# A nanobody against TusB

The target was the sulfurtransferase complex subunit TusB from Spirabiliibacterium.

Target sequence: MLYTFSKSYYPEDELSLILANLRVDDAVLLWQEGVMLAQTHRTLLHALQTPCYALAQDIKARNLTALFAELPIIEQIDMAELVRVSERFHPQLAL

Starting nanobody, numbered sequentially along the chain: QVQLVESGGGSVQAGGSLRLSCAASGNTRFIAVVGWFRQAPGKEREGVAALDTEDGTTYYADSVKGRFTVSLDNAKNTVYLQMNSLKPEDTALYYCAALTVPSNDGVLTASRYAYWGQGTQVTVSA

Folding the sequences together gives this model.
């Protein structure tokens, strides 16, 4: 399943529960305002056992390039690569 | 949860050969590309070679093209770098790395890669 995070804020208990229940075939996508989670929940995202992706255009639009340079575990992707990620990890769960 | 372990590094004279191995373990089914990188002292880490694990497409830096060959053994989850006609300028710490996004662009760019091995030293004496 692809878990997509589009918001800059999630209740801490809800976010922790979702991430704790990720399975081996799951992945995480940060896009839109969701790229801000790398700033607010760096340690939690760094500890993920699944692939984690972030949309490069949303990182650039929010001046987060330097932040994500320190987090290579989060793979930065373009729109074409997002399509390929969504084909590999399905269904999607938008949060 | 992908772990990468390099082996096969060592010292050789110029003109010699070495074969590096990159053994992958953990959740390896999502590895889309394996790349080889190197870093000499005081220099930036640079892409050397890469292999798409799905279609077998290979990529090489101009500096190693024709001398280095990357290959995959699916049964062992192991990628090899065969290095022939070694030169003193090939001396570096060699890393294998993996990315999980299916891509044919920027595969020799270190910043694309999420998973890294610890490195193995290659030393080529004149």
């Amino acid at each position: 399943m692809l878990y997509t995070f589009s918001k800059s804020y999630y209740p801490e208990d809800e976010l922790s529960l979702i991430l704790a229940n990720l399975r081996v075939d799951d992945a995480v996508l940060l896009w839109q305002e969701g790229v801000m989670l790398a700033q607010t929940h760096r340690t939690l995202l760094h500890a993920l056992q699944t692939p984690c992706y972030a949309l490069a255009q949303d990182i650039k639009a929010r001046n987060l390039t330097a932040l994500f340079a320190e987090l290579p575990i989060i793979e930065q992707i373009d729109m074409a690569e997002l399509v390929r990620v969504s084909e590999r990890f399905h269904p999607q769960l938008a949060l | 949860q992908v772990q990468l372990v390099e082996s096969g590094g060592g010292s050789v004279q110029a003109g010699g050969s070495l074969r590096l191995s990159c053994a992958a373990s953990g959740n390896t089914r999502f590895i889309a590309v394996v790349g080889w990188f190197r870093q000499a002292p005081g220099k930036e880490r640079e892409g050397v070679a890469a292999l798409d694990t799905e279609d077998g497409t290979t990529y090489y830096a101009d500096s190693v093209k024709g001398r280095f060959t990357v290959s995959l053994d699916n049964a062992k989850n192991t990628v090899y770098l065969q290095m022939n006609s070694l030169k003193p300028e090939d001396t570096a710490l060699y890393y294998c790395a993996a990315l999980t996004v299916p891509s044919n662009d920027g595969v020799l760019t270190a910043s694309r890669y999420a998973y890294w091995g610890q490195g193995t030293q290659v030393t080529v004496s004149a």

Every structure and binding change described here came from computer prediction, and none was measured.

## CDR1 and the target's loops

The first step paired F30Y with A32L in CDR1 and was predicted to weaken binding. F30 had rested against target D25, R88 and F89. In a shifted pose, Y30 lay against target T50, P51 and I73, hydrogen bonding to the I73 backbone, while L32 pressed more fully on target R88 than alanine had. New contacts formed, but binder R29 lost its salt bridge to target D25, and binder T100 its hydrogen bond to target Y53. The starting design remained the baseline.

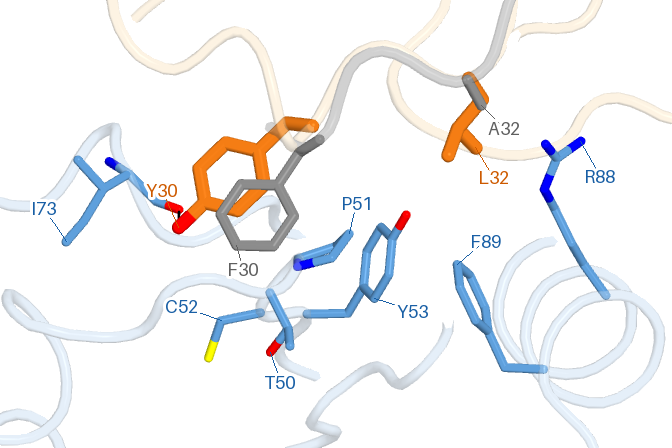
F30Y and A32L near target P51, I73 and R88, with the old binder laid onto the new pose, old side chains gray, new ones orange and target residues blue. In every panel, a dashed line is a polar contact in that particular model; the text counts only contacts that most of the models share.

## CDR3 and CDR2 along the target's strand and helix

R112I with Y113L, late in CDR3, underperformed badly in silico. R112 had formed a salt bridge with target E81, whereas Y113 only grazed target P72. The variant could not be placed reliably. Losing the charge pair was a plausible cause, though Y113 may also have supported the loop.

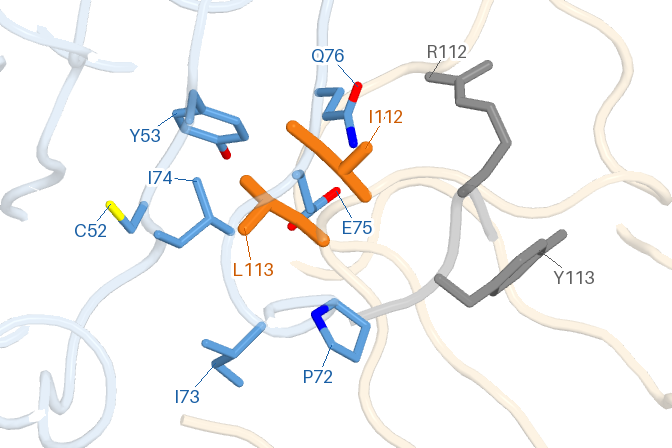
R112I and Y113L laid onto the earlier design's pose, near target P72, I73, E75 and Q76.

L99Q and T100I, also in CDR3, were predicted to impair binding severely, and again no dependable pose emerged. L99 had hardly reached the target, but T100 hydrogen bonded to target Y53 and E75, with backbone bonds to target E75 and R88. Isoleucine keeps threonine's branching without its hydroxyl, so it probably could not satisfy this polar site.

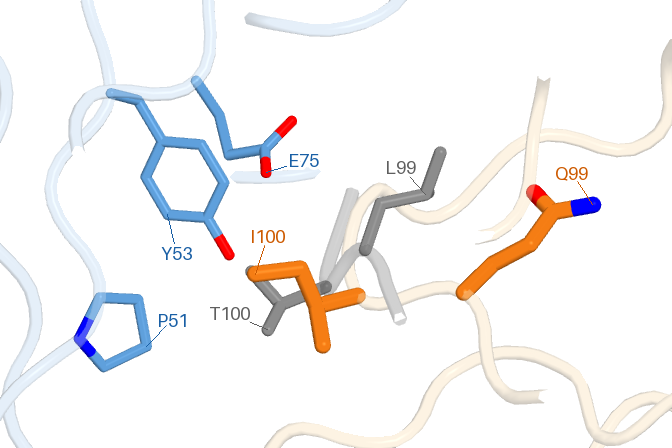
T100I and L99Q beside target P51, Y53 and E75.

D52N in CDR2 with D105T in CDR3 outperformed the baseline in silico and replaced it. Neither aspartate had held a steady contact, nor did N52. T105 brushed target E81, and binder S103 now packed against that glutamate. Removing negative charge near an acidic patch may have helped, although the two mutations were not separated.

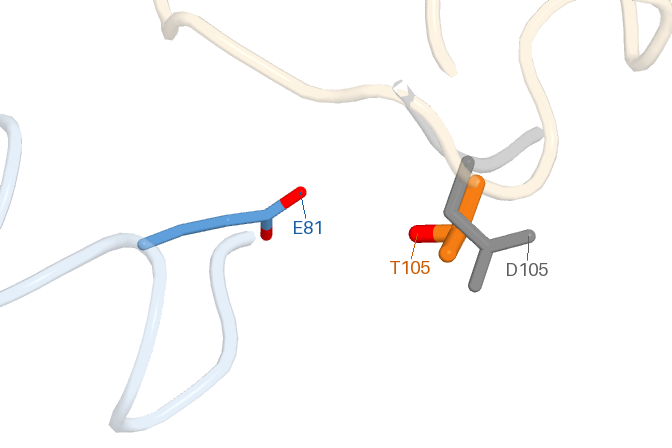
D105T beside target E81.

The next step, E54G in CDR2 with P102M in CDR3, was predicted to weaken binding and was dropped. E54 had formed salt bridges with R84 and R88 on the target's helix, and glycine kept neither. M102 only skimmed target R84, where proline had sat snugly. Both mutations thus loosened the modelled hold on these arginines.

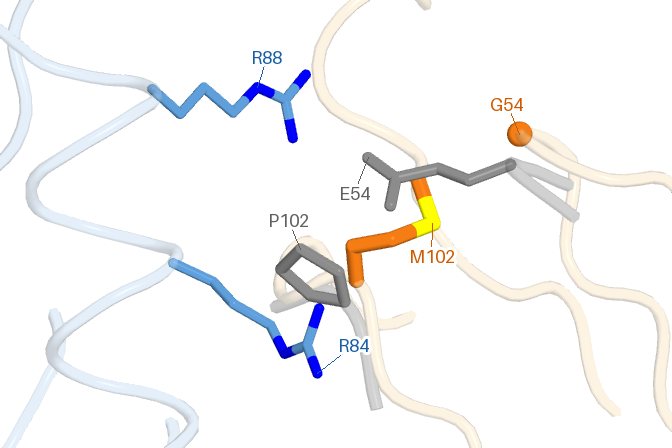
P102M and E54G near target R84 and R88.

Combining E54Y with T100S was predicted to weaken binding sharply. Y54 lay against target R88 and hydrogen bonded to it, but a neutral ring could not reproduce the two salt bridges. S100 kept the hydrogen bonds to target Y53 and E75 and touched target P51, while giving up the packing on E75 and the backbone bond to target R88. Either the lost charge or the lost methyl group could have mattered.

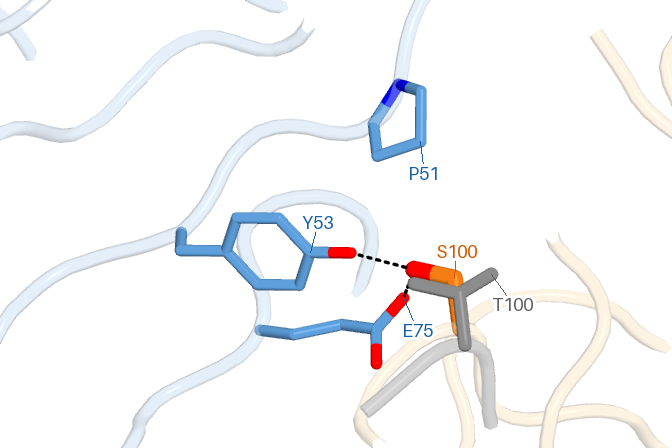
T100S among target P51, Y53 and E75.

V101L with P102F in CDR3 fell far short of the baseline in silico. V101 had nestled among target Y53, I77 and E81, with its backbone bonded to target E75. Leucine reached toward target R84 and V85 and lost both I77 and that bond. F102 traded proline's packing on R84 for a backbone hydrogen bond. The larger side chains seemed to draw the loop away from the target's strand.

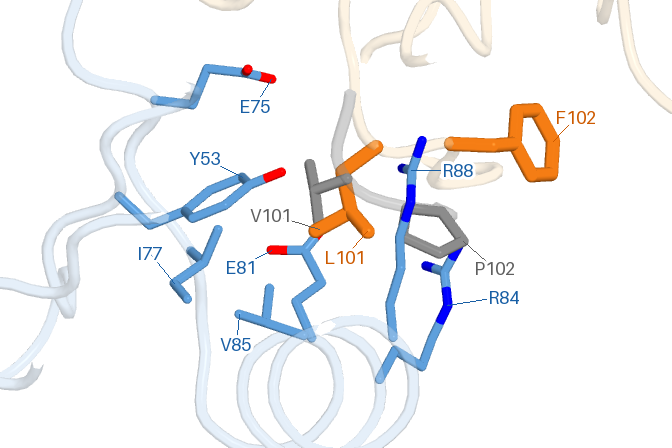
V101L and P102F near target E75, I77, E81, R84 and V85.

On its own, Y115N at the end of CDR3 was predicted to impair binding greatly. The tyrosine had covered target I73, and with asparagine there was no trustworthy pose. A small polar amide is a poor partner for isoleucine, so the ring probably supplied important hydrophobic contact, and perhaps loop support too.

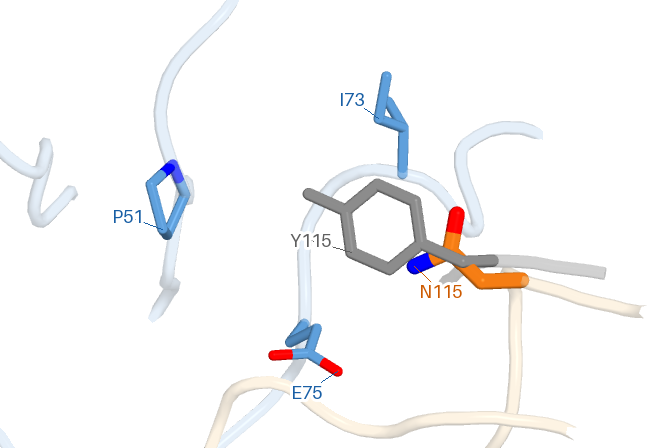
Y115N near target P51, I73 and E75.

L99R together with S103Y, both in CDR3, underperformed in silico. Like the leucine, R99 stayed at the margin, grazing target E75 and now E81 as well. Y103 spread over target A80, E81 and R84 but lost serine's hydrogen bond to E81. The broader contact apparently did not make up for a well-placed hydroxyl.

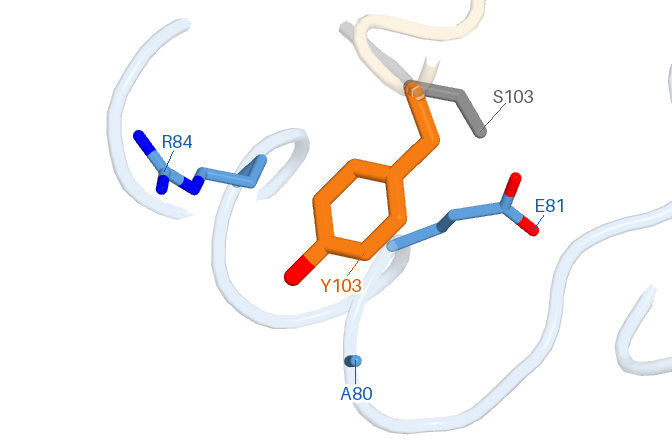
S103Y against target A80, E81 and R84.

L99R alone was predicted to improve binding and became the baseline, which pointed to S103Y as the liability in the previous step. The arginine still only grazed target E75, so direct contact did not explain the gain. Binder P102 added a backbone bond to target R84 and packing on target R88, while binder T100 stopped packing on E75. Positive charge near the target's glutamates, or a small loop adjustment, may have been responsible.

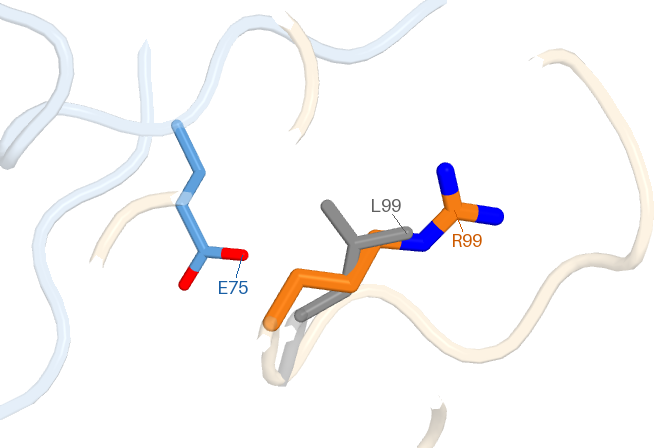
L99R near target E75.

T100S with Y115D was predicted to impair binding heavily. S100 preserved threonine's contacts, but D115 scarcely reached target I73. Binder A114 also slipped off I73, binder V101 lost its backbone bond to target E75, and binder P102 left target R88. Given the result with Y115N, the aspartate was the likelier culprit, though serine was not cleared.

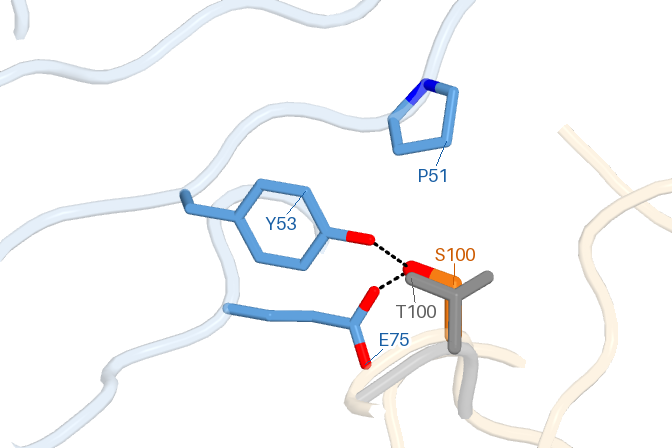
T100S beside target P51, Y53 and E75.

T105S and R112Y in CDR3 underperformed by a wide margin in silico. In the baseline, T105 hydrogen bonded to target E81 and R112 formed a salt bridge with it. Neither replacement held any steady contact, suggesting that this carboxylate needed its polar partners and that a tyrosine could not stand in for the positive charge.

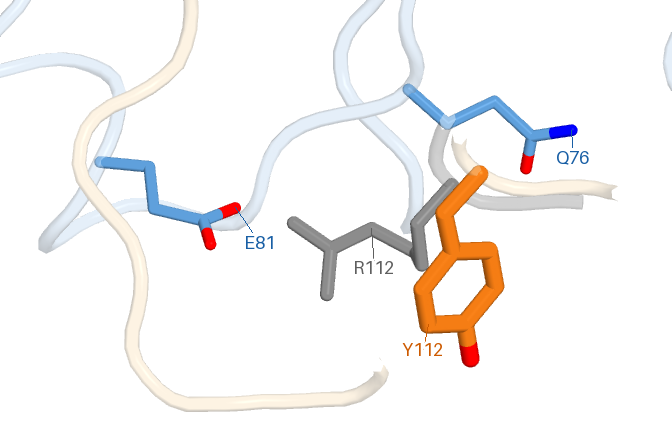
R112Y near target Q76 and E81.

## CDR1 and CDR3 across the shared surface

F30I with T100Q was predicted to weaken binding drastically. F30 had lain on target D25 and F89, with a backbone bond to target R88, and the variant found no convincing pose. Isoleucine removed the flat ring, while glutamine, although polar, was probably too long to reproduce threonine's bonds to target Y53 and E75.

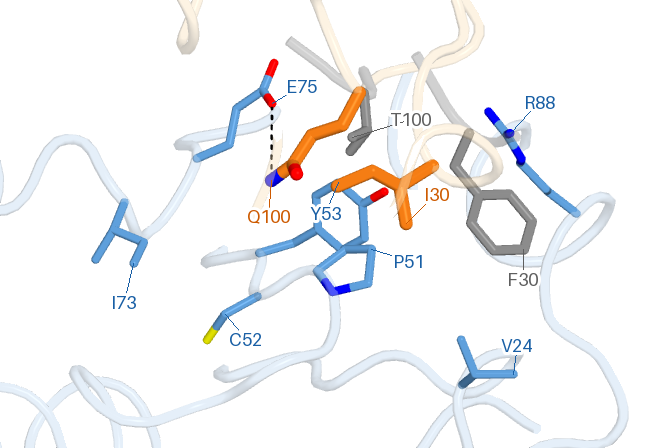
T100Q and F30I near target V24, P51, Y53, E75 and R88.

F30Y by itself left predicted binding essentially unchanged and was not kept. Tyrosine retained phenylalanine's contacts, added packing on target R88 and hydrogen bonded to target D25. Either ring seemed acceptable here, and the extra bond may only have repaid the cost of taking a hydroxyl out of water.

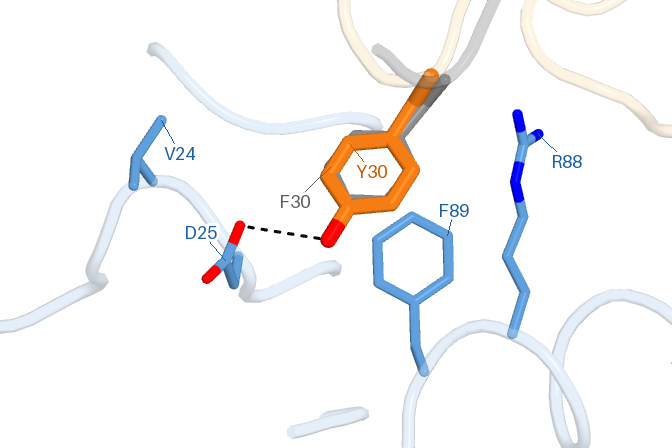
F30Y among target V24, D25, R88 and F89.

With T105Y and Y115G, the design substantially underperformed in silico and could not be positioned with confidence. One mutation replaced the small hydrogen-bond partner of target E81 with a bulky ring, and the other stripped away the side chain covering target I73. Judging from Y115N, the latter alone might have been enough.

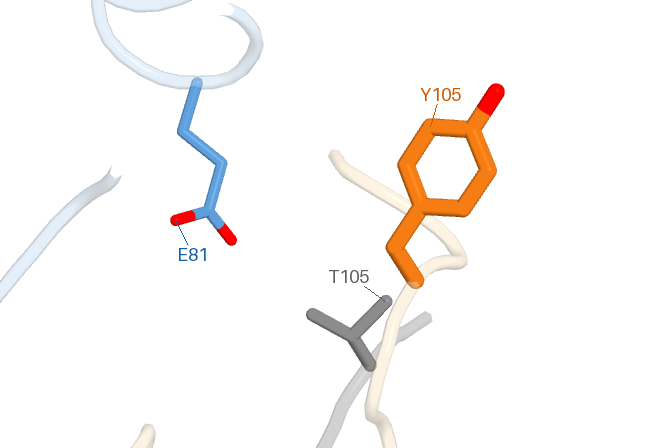
T105Y near target E81.

T105F with Y115F was predicted to impair binding. F105 could not hydrogen bond to target E81 and made only glancing contact. F115 still covered target I73, although binder A114 lost its hold there. The decline was milder than with the other replacements of Y115, consistent with the ring mattering more than its hydroxyl.

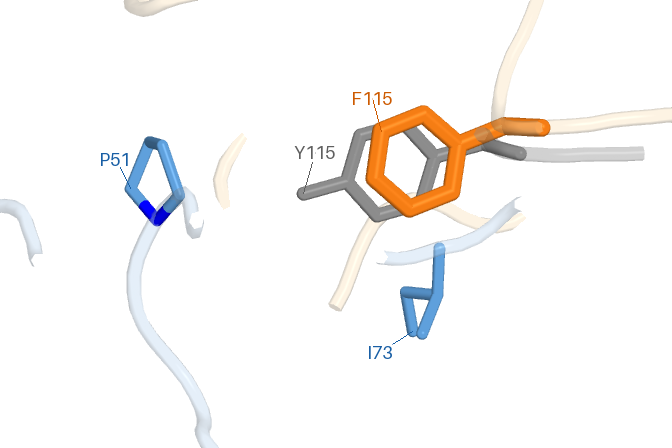
Y115F beside target P51 and I73.

P102F and A114P in CDR3 were predicted to weaken binding markedly. P114 kept alanine's contacts with target I73 and E75. F102 retained the backbone bond to target R84 but no longer packed on R84 or R88. Binder R99 gained a salt bridge to target E81, yet binder V101 moved from target E75 and I77 toward V85. The earlier P102F variant had drifted similarly, hinting that proline held the loop in register.

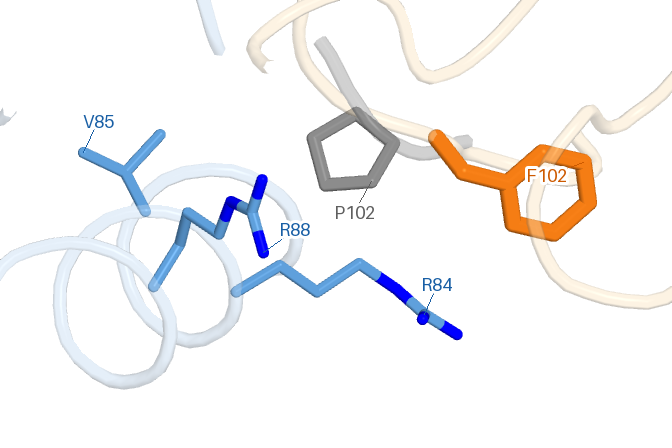
P102F near target R84, V85 and R88.

V101K with A114Y trailed far behind the baseline in silico and gave no credible pose. Valine had fitted among target Y53, E75, I77 and E81, and alanine had sat close against target I73 and E75. Despite the nearby acids, a long charged lysine probably suited the partly hydrophobic site poorly, and tyrosine may have crowded the alanine's position.

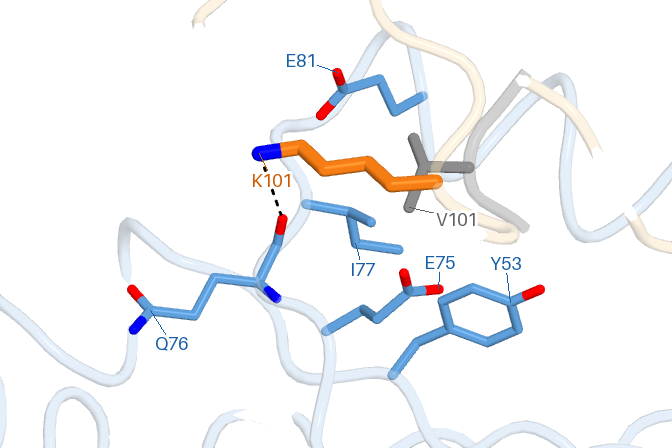
V101K among target Y53, E75, I77 and E81.

A32L in CDR1 with V101I in CDR3 was predicted to strengthen binding and was carried forward. Leucine turned a faint touch on target R88 into real packing. I101 no longer packed on target Y53 but, unlike L101 earlier, kept target I77 and the backbone bond to target E75, perhaps because it shares valine's branching next to the backbone. Binder T100 regained packing on E75, while binder F30 and T100 lost their backbone bonds to R88. Neither mutation could be credited alone, and A32L had also been part of the underperforming first step.

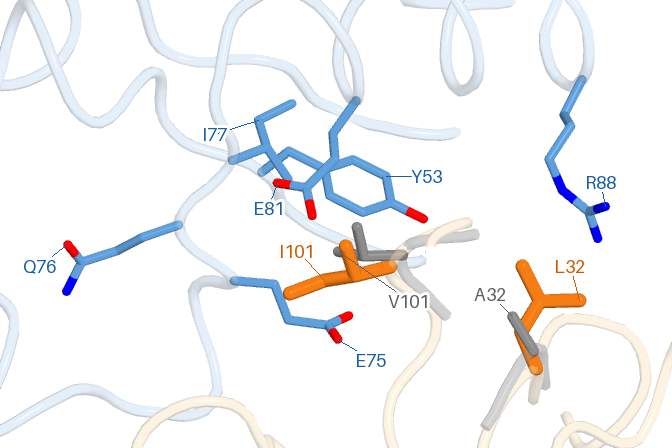
V101I and A32L near target E75, I77, E81 and R88.

## What the predictions favor for TusB

The best design carried A32L, D52N, L99R, V101I and D105T. It far outperformed the starting nanobody in silico, and its interface was predicted with confidence.

Final sequence: QVQLVESGGGSVQAGGSLRLSCAASGNTRFILVVGWFRQAPGKEREGVAALNTEDGTTYYADSVKGRFTVSLDNAKNTVYLQMNSLKPEDTALYYCAARTIPSNTGVLTASRYAYWGQGTQVTVSA

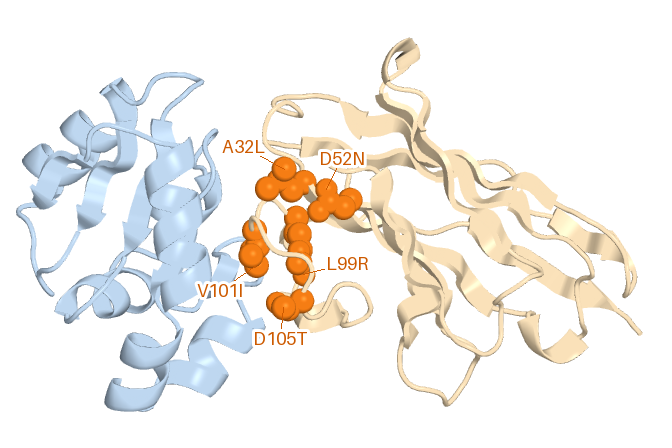
The final complex, with the target pale blue, the binder pale orange and side chains that differ from the start shown as orange spheres.

The predictions favored a CDR3 held closely against the target's strand and helix. At its center were a threonine at binder position 100, hydrogen bonded to target Y53 and E75, a β-branched hydrophobic residue at 101 against target I77, and a proline at 102 against target R84 and R88. Target E81 was best served by small hydroxyl residues at binder positions 103 and 105 and an arginine at 112, with another arginine nearby at 99. Target I73 called for an aromatic ring at binder position 115, next to a small residue at 114.

Outside CDR3, the models favored an acid at binder position 54 facing target R88, and either phenylalanine or tyrosine at 30 over target D25 and F89. Leucine at 32 was compatible with packing on R88, and binder R29 kept its salt bridge to D25.

The clearest thing to avoid was losing the ring at binder position 115. The predictions also went against bulky aromatics at 102, 103 and 105, replacements for T100, and removal of the charges at 54 and 112, although those warnings rested mostly on paired mutations.